Researcher: The surface this nanobody covers is a mostly helical, largely hydrophobic patch on a LAGLIDADG homing endonuclease from Bacillota.

The target sequence is: MYNYNSPNLNRFINRYHYAMPYLYPTTASPNCYRNNRYTTRVKSFSKDEAAAIAVLLGIDFNKSKFDLDEFWMGVNTELEHGKISSQTNVTGDDPIITGKIALAHLNEFPDYYKRLKVLEDEAKAYWNK

The starting nanobody, numbered sequentially rather than by an antibody scheme, is: QVQLVESGGGLVQAGGSLRLSCVVSGSISSNYVMGWYRQAPGKQRELVAAINSIDITYYVDSVKGRFTISKDNAKKTVYLQMNSLKPEDTADYFCNLASILSIFSSVWGQGTQVTVSS

Co-folded model of the target and the binder:
């Protein structure tokens, strides 16, 4: 579902300007508002988008044990996990909720997503998926 | 409702300095991020620096140590102090405002051109 106040213009702008442009300013939820988002056709977050999410969440990479690359991997991993099934997509692809999940994991282990990738690759090989 | 107006661009020799300003008109939520982005011809727009409502900052590696983002809450203005400018910094510079209430829709300024000559 595609929902933006200027869909054609937003599509062109979004190809080159990826700072969270999809919804009306007053909504943080992808729920009932017309105007874009939950369908969000977001296939992945760019590194710039991940940086904006991180700064919004108050992540200071100068003090953190993980860097932007780890956070960027994290938000994209969590986005992908949510898209496996609409029934289990608890974030609704919301960048802030997705970012909070990634942050929680990286606070446990700064290399969480590197370790998760190994786990998932081994599991995929075993299950032949 | 919310508008951003950039100023301070211009032509400067390599090694020189410029200070960009972004004035916000309208209401701003208490939890926000403002950023400076740049776009050179034929390139994608890229984040340069960002600052949130409690002064947490981020800089892309290519500008660390040369550029400083700051804000003045009373003037509703965000600054980018650009020192030790290089020809590679030549681009249109854009201010962006996003907030938790407008996470899916952010506001852009019209841009200000910076040209760094060798």
């Amino acid at each position: 579902m595609y929902n933006y106040n200027s869909p054609n213009l937003n599509r062109f702008i979004n190809r080159y300007h990826y700072a969270m442009p999809y919804l009306y300013p007053t909504t943080a939820s992808p729920n009932c508002y017309r105007n874009n988002r939950y369908t969000t056709r977001v296939k992945s977050f760019s590194k710039d988008e991940a940086a904006a999410i991180a700064v919004l969440l108050g992540i200071d990479f100068n003090k953190s044990k993980f860097d932007l690359d780890e956070f960027w991997m994290g938000v994209n991993t969590e986005l992908e996990h949510g898209k496996i099934s609409s029934q289990t997509n608890v974030t609704g692809d919301d960048p802030i909720i997705t970012g909070k999940i990634a942050l929680a994991h990286l606070n446990e282990f700064p290399d969480y997503y590197k370790r998760l990738k190994v786990l998932e690759d081994e599991a995929k090989a075993y299950w032949n998926k | 409702q919310v508008q951003l107006v950039e100023s301070g661009g211009g032509l400067v020799q390599a090694g020189g300095s410029l200070r960009l300003s972004c004035v916000v008109s309208g209401s701003i939520s208490s939890n926000y991020v403002m950023g400076w982005y740049r776009q050179a011809p034929g390139k994608q727009r890229e984040l340069v620096a960002a600052i949130n409502s409690i002064d947490i900052t981020y800089y892309v590696d290519s500008v660390k140590g040369r550029f400083t983002i700051s804000k003045d809450n009373a003037k509703k203005t965000v600054y980018l102090q650009m020192n030790s400018l290089k020809p590679e910094d030549t681009a249109d510079y854009f201010c962006n405002l996003a907030s938790i209430l407008s996470i899916f829709s952010s506001v852009w300024g019209q841009g200000t051109q910076v040209t760094v000559s060798s």

Modeller: All structures and binding effects here are model predictions, and experiments might show something different.

Researcher: The binder's Asn52, in CDR2, rests against target Val55 and hydrogen-bonds to its backbone. Does Asn52Gly do anything to binding at all?

Modeller: Yes, it strengthens predicted binding, and this mutant becomes the working design. Gly52 only grazes Val55, and the binder shifts, with its Ala50 losing contact with that residue too. Lost contacts don't explain a gain, though glycine may let the loop settle more comfortably.

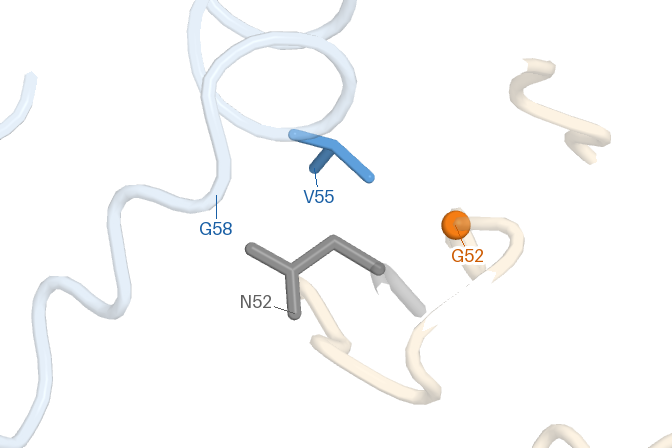
Asn52Gly is shown with the old side chain in gray, the new residue in orange, and target Val55 and Gly58 in blue. Dashes in these pictures mark polar contacts in a single prediction; a bond that most other predictions lack is treated as absent in the text.

Researcher: Tyr32, in CDR1, just brushes target Leu56. Does Tyr32Glu improve recognition of the target?

Modeller: No, predicted recognition worsens, so Tyr32 stays. Glutamate makes the same faint contact, but the binder adopts a different pose. The ring may support the loop's shape, or a charge may be unwelcome beside this hydrophobic patch.

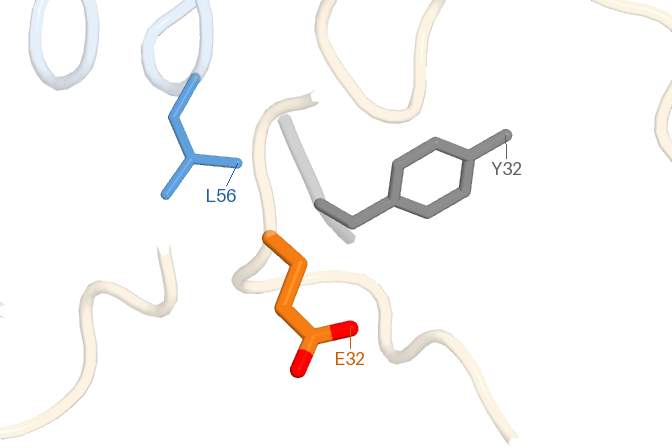
Tyr32Glu is shown beside target Leu56.

Researcher: Its neighbor Val33 sits against target Val55 and Leu56. Would Val33Trp strengthen the binder's grip?

Modeller: No, the computed grip is far weaker, and valine is kept. The mutant has no reliable placement on the target. Probably the bulky indole cannot fit where a small branched side chain does.

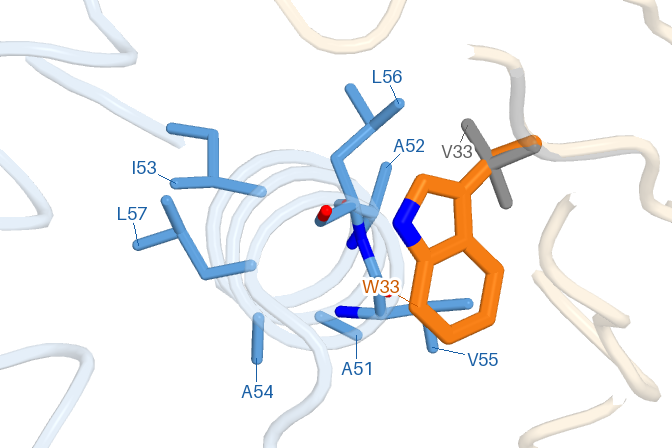
Val33Trp is laid onto the earlier pose, beside the target stretch from Ala51 to Leu57.

Researcher: In CDR3, Phe104 now lies against target Tyr4, Val42 and Pro95, while Ser105 skims Tyr4. How do Phe104Gly and Ser105Gly together alter the interaction?

Modeller: The modelled interaction is diminished, and neither swap is kept. The pose shifts, and neither glycine holds a steady contact. Losing the ring's hydrophobic packing is a likely cause, though this pair cannot separate the two effects.

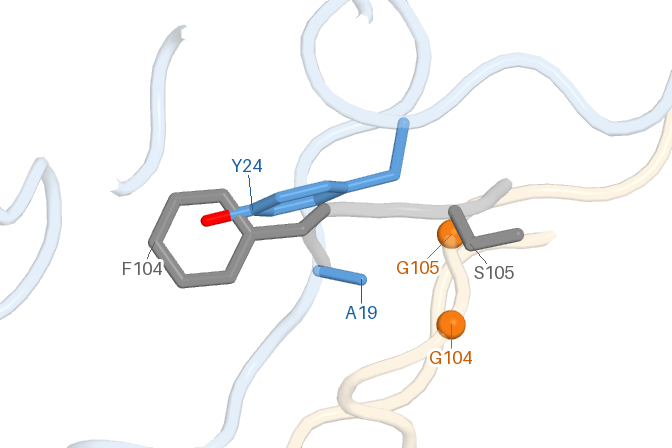
Phe104Gly and Ser105Gly are shown with target Ala19 and Tyr24, the old binder laid onto the new pose.

Researcher: Binder Val33 contacts target Val55 and Leu56, whereas Ser106 in CDR3 has no regular partner. Would binding be better or worse after Val33Leu and Ser106Leu?

Modeller: Worse, by the prediction, so both are dropped. In a shifted pose, Leu33 keeps those contacts and adds target Ala52, while Leu106 finds nothing to hold. The longer side chain at 33 may nudge the binder out of place, but Leu106 could also be responsible.

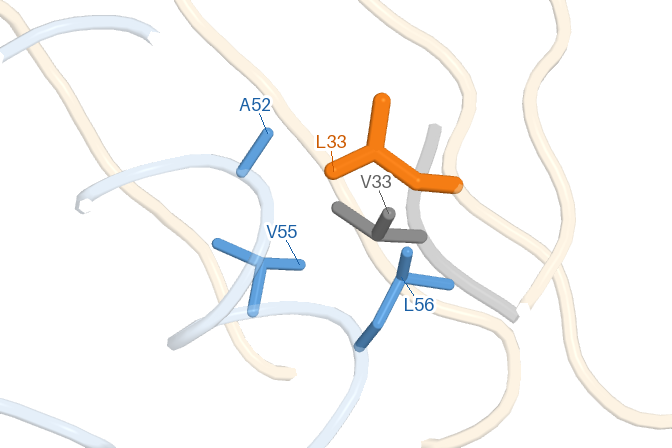
Val33Leu is shown with target Ala52, Val55 and Leu56.

Researcher: In CDR3, Ile100 leans on target Ile96, and Phe104 on target Tyr4, Val42 and Pro95. Do Ile100Glu and Phe104Leu change binding at all?

Modeller: Yes, they are predicted to strengthen it, and both join the working design. The pose shifts, with Glu100 still against Ile96 and Leu104 keeping Val42 and Pro95 but not Tyr4. Leucine may fit this nonpolar spot more easily, and glutamate may pack through its carbon stem while its charge stays in water. Neither swap can be credited alone.

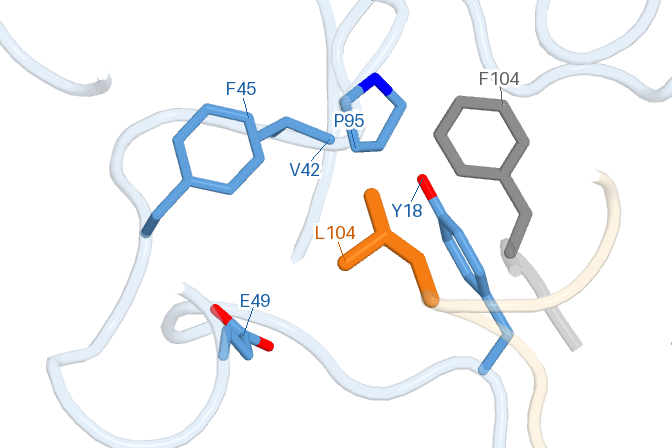
Phe104Leu is shown with target Tyr18, Val42, Phe45, Glu49 and Pro95, the old binder laid onto the new pose.

Researcher: Ser99 in CDR3 scarcely reaches target Leu56, and Leu104 meets target Val42 and Pro95. Do Ser99Lys and Leu104Arg confer improved recognition?

Modeller: No, computed recognition worsens, and the working design stands. The binder sits differently, with neither new side chain steadily engaged. Plausibly, charged arginine is a poor substitute for leucine on a nonpolar surface, although the lysine may contribute.

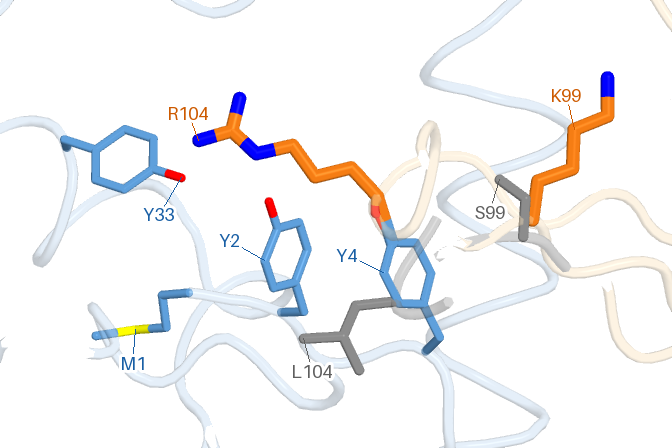
Leu104Arg and Ser99Lys are shown with target Met1, Tyr2, Tyr4 and Tyr33, the old binder laid onto the new pose.

Researcher: Binder Val33 still rests on target Val55 and Leu56, and Leu101 in CDR3 makes no lasting contact. Would Val33Lys with Leu101Ile tighten the grip?

Modeller: No, the predicted grip weakens greatly, and both are discarded. No dependable pose emerges. Burying lysine's charge against hydrophobic residues looks costlier than the conservative swap at 101, but that is an inference.

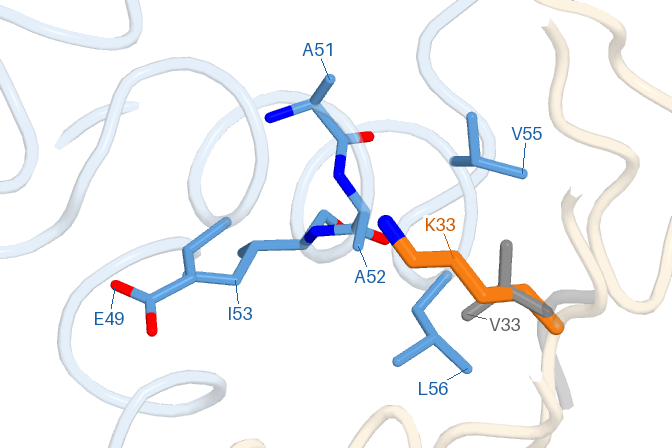
Val33Lys is laid onto the earlier pose, near target residues including Ala52, Val55 and Leu56.

Researcher: Binder Ser105 now has no stable contact with the target. How does Ser105Gly alone alter the interaction?

Modeller: It leaves the modelled interaction about the same, so serine stays. The pose shifts and Gly105 grazes target Ala19. This suggests that the earlier double glycine mutant suffered mainly from losing Phe104, although the surrounding sequence now differs.

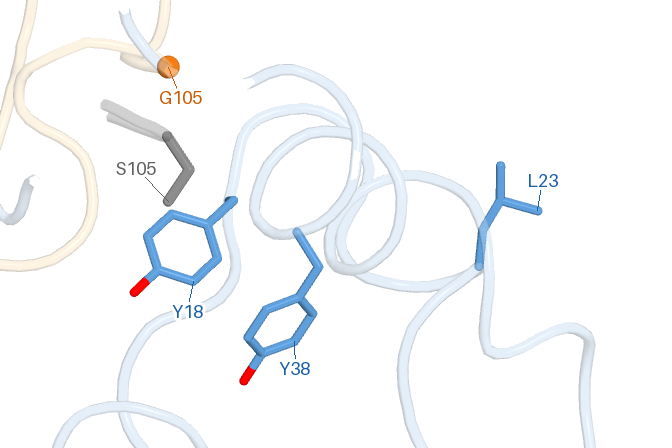
Ser105Gly is shown with target Tyr18, Leu23 and Tyr38.

Researcher: Tyr58 in CDR2 nestles against target Ala51, Phe61 and Leu68, while binder Tyr32 brushes target Leu56. Would the binder bind better or worse after Tyr32Arg and Tyr58Ser?

Modeller: Far worse, the predictions say, so both tyrosines remain. The mutant cannot be placed with confidence. Serine is probably too small and polar to cover the surface under Tyr58, and a charge at 32 may add to the loss.

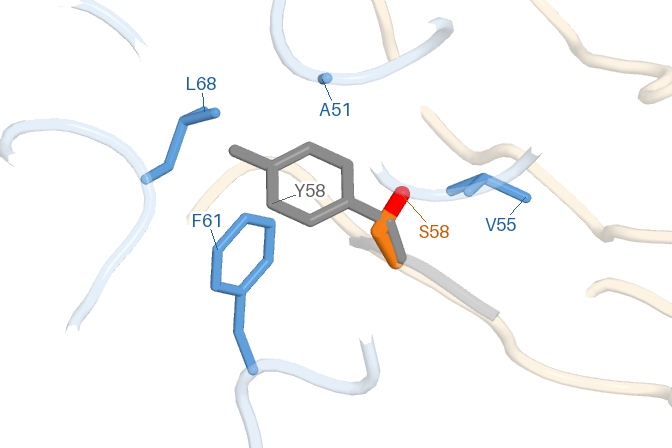
Tyr58Ser is laid onto the earlier pose, with target Ala51, Val55, Phe61 and Leu68.

Researcher: The binder's own Ile56, in CDR2, lies over target Gly58 and Asp60. Does Ile56Thr do anything to binding?

Modeller: Not really, it is predicted to be neutral, and isoleucine stays. Threonine keeps both contacts. As the pose shifts, binder Asn31 and Ala50 pick up target Leu56 and Val55 respectively, while binder Ile103 loses target Leu56. A compact branched shape may matter more than hydrophobicity beside this target loop.

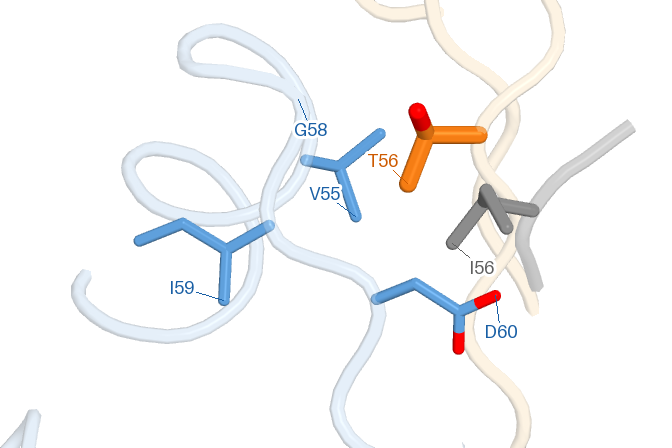
Ile56Thr is shown with target Val55, Gly58, Ile59 and Asp60.

Researcher: Asn31 in CDR1 lightly touches target Leu56, and binder Ile56 covers target Gly58 and Asp60. Do Asn31Ala and Ile56Trp improve recognition?

Modeller: No, predicted recognition worsens sharply, and neither is retained. There is no trustworthy pose to inspect. Tryptophan may be too large for a place that accepts isoleucine or threonine, though an effect of Ala31 cannot be excluded.

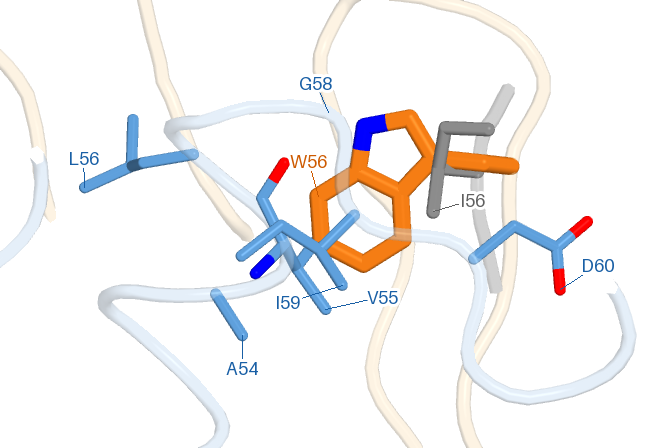
Ile56Trp is laid onto the earlier pose, near target residues including Val55, Gly58 and Asp60.

Researcher: Binder Tyr32 has only its glancing contact with target Leu56, and binder Leu101 has no steady one. Would Tyr32Lys and Leu101Pro strengthen the grip?

Modeller: No, the expected grip is much weaker, so both are rejected. Lys32 grazes target Leu56, and Pro101 grazes target Asp94. The binder shifts, its Ile103 gaining target Ile96 and its Tyr58 losing target Phe61. These modest changes hardly explain so large a drop. Proline may distort CDR3, on top of any cost of replacing Tyr32.

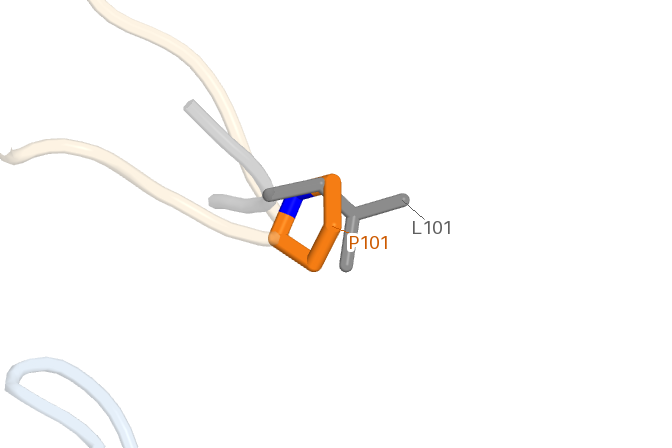
Leu101Pro is shown with the old binder laid onto the new pose and no target residue close enough to draw.

Researcher: Binder Glu100 rests on target Ile96, and binder Ser105 lacks a consistent partner. How do Glu100Leu and Ser105Arg alter the interaction?

Modeller: The computed interaction is diminished, leaving the working design unchanged. Leu100 reaches target Leu56 as well as Ile96, but Arg105 engages nothing steadily, and in the shifted pose binder Leu104 loses target Val42. Extra packing at one point may come at the expense of the rest of the loop, though either swap could be the cause.

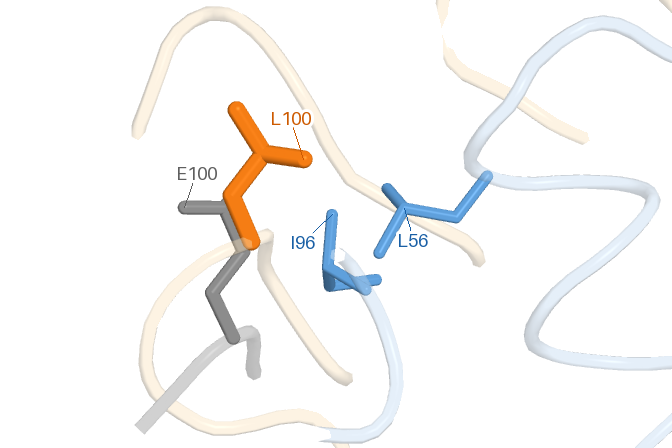
Glu100Leu is shown with target Leu56 and Ile96.

Researcher: Again, binder Tyr32 skims target Leu56, and binder Tyr58 covers target Ala51, Phe61 and Leu68. Would binding be better or worse after Tyr32Glu and Tyr58Met?

Modeller: Much worse in the model, and both are set aside. No convincing pose is found. Tyr32Glu is already unfavorable alone in an earlier design, and flexible methionine, though hydrophobic, may not replace a broad, flat ring.

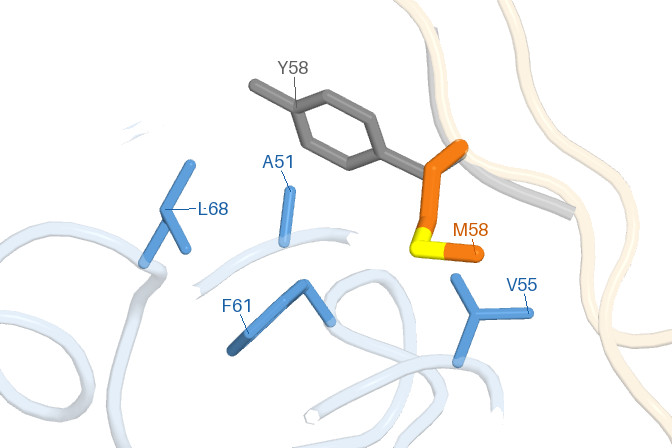
Tyr58Met is laid onto the earlier pose, with target Ala51, Val55, Phe61 and Leu68.

Researcher: Ile54 in CDR2 only just meets target Gly58, and binder Ser106 has no lasting contact. Do Ile54Asn and Ser106Gly affect binding at all?

Modeller: Yes, they strengthen predicted binding, and both enter the working design. Asn54 lightly touches target Val55, Leu56 and Gly58, while Gly106 stays unengaged. The pose shifts and CDR3 gains packing: Glu100 with target Leu56, Ile103 with target Ile96, and Leu104 with target Phe45. Glycine may let that loop settle, or asparagine may suit the interface's edge, but their effects are not separated.

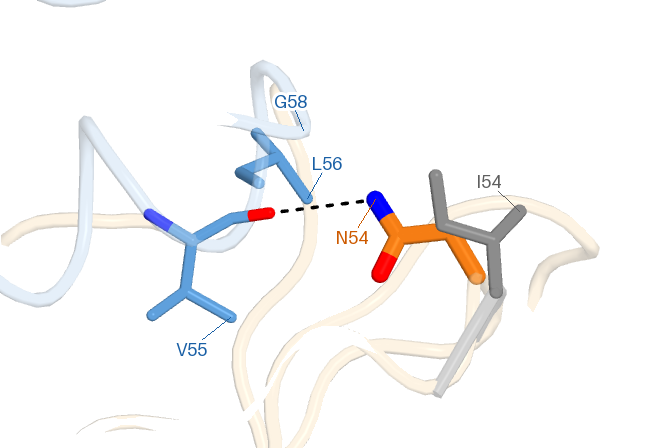
Ile54Asn is shown with target Val55, Leu56 and Gly58, the old binder laid onto the new pose.

Researcher: Which design comes out best overall?

Modeller: The one carrying Asn52Gly, Ile54Asn, Ile100Glu, Phe104Leu and Ser106Gly. It is predicted to bind far better than the starting nanobody, with a confidently modelled interface.

Its sequence is: QVQLVESGGGLVQAGGSLRLSCVVSGSISSNYVMGWYRQAPGKQRELVAAIGSNDITYYVDSVKGRFTISKDNAKKTVYLQMNSLKPEDTADYFCNLASELSILSGVWGQGTQVTVSS

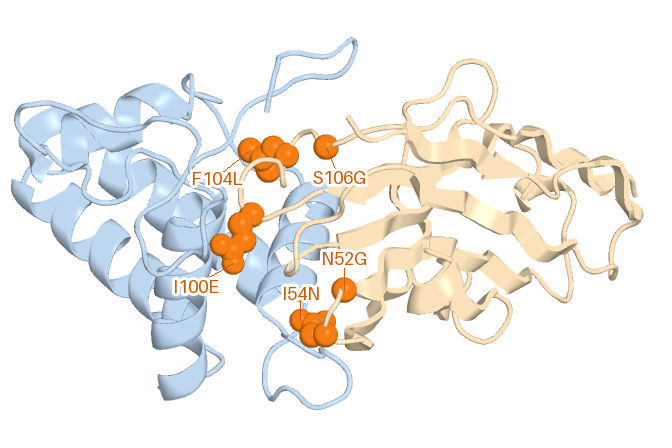
The final complex is shown with the target in pale blue, the binder in pale orange, and side chains that differ from the start as orange spheres.

Researcher: So what does this target want from a binder?

Modeller: The predictions favor closely fitted, mostly hydrophobic packing around target Val55 and Leu56. They prefer a small branched valine at binder position 33, against both residues, and aromatic Tyr58 over target Ala51 and Leu68. Binder position 56 takes compact isoleucine or threonine beside target Gly58 and Asp60. Binder Asn31 also meets target Leu56, and framework Leu47 rests on target Asp48 and forms a backbone hydrogen bond to it.

In CDR3, they favor aliphatic Ile103 across target Ala52, Ile53, Leu56, Pro95 and Ile96, and Leu104 against target Phe45, Glu49 and Pro95, with Glu100 lying along target Leu56 and Ile96. Glycine is preferred at binder position 52, and Asn54 and Gly106 are favored as a pair.

They argue against bulk at binder position 33 and against exchanging Tyr32 for a charged residue, despite its faint contact. On the weaker evidence of paired swaps, they also discourage lysine at 33, tryptophan at 56, loss of the ring at 58, proline at 101, and glycine or arginine at 104.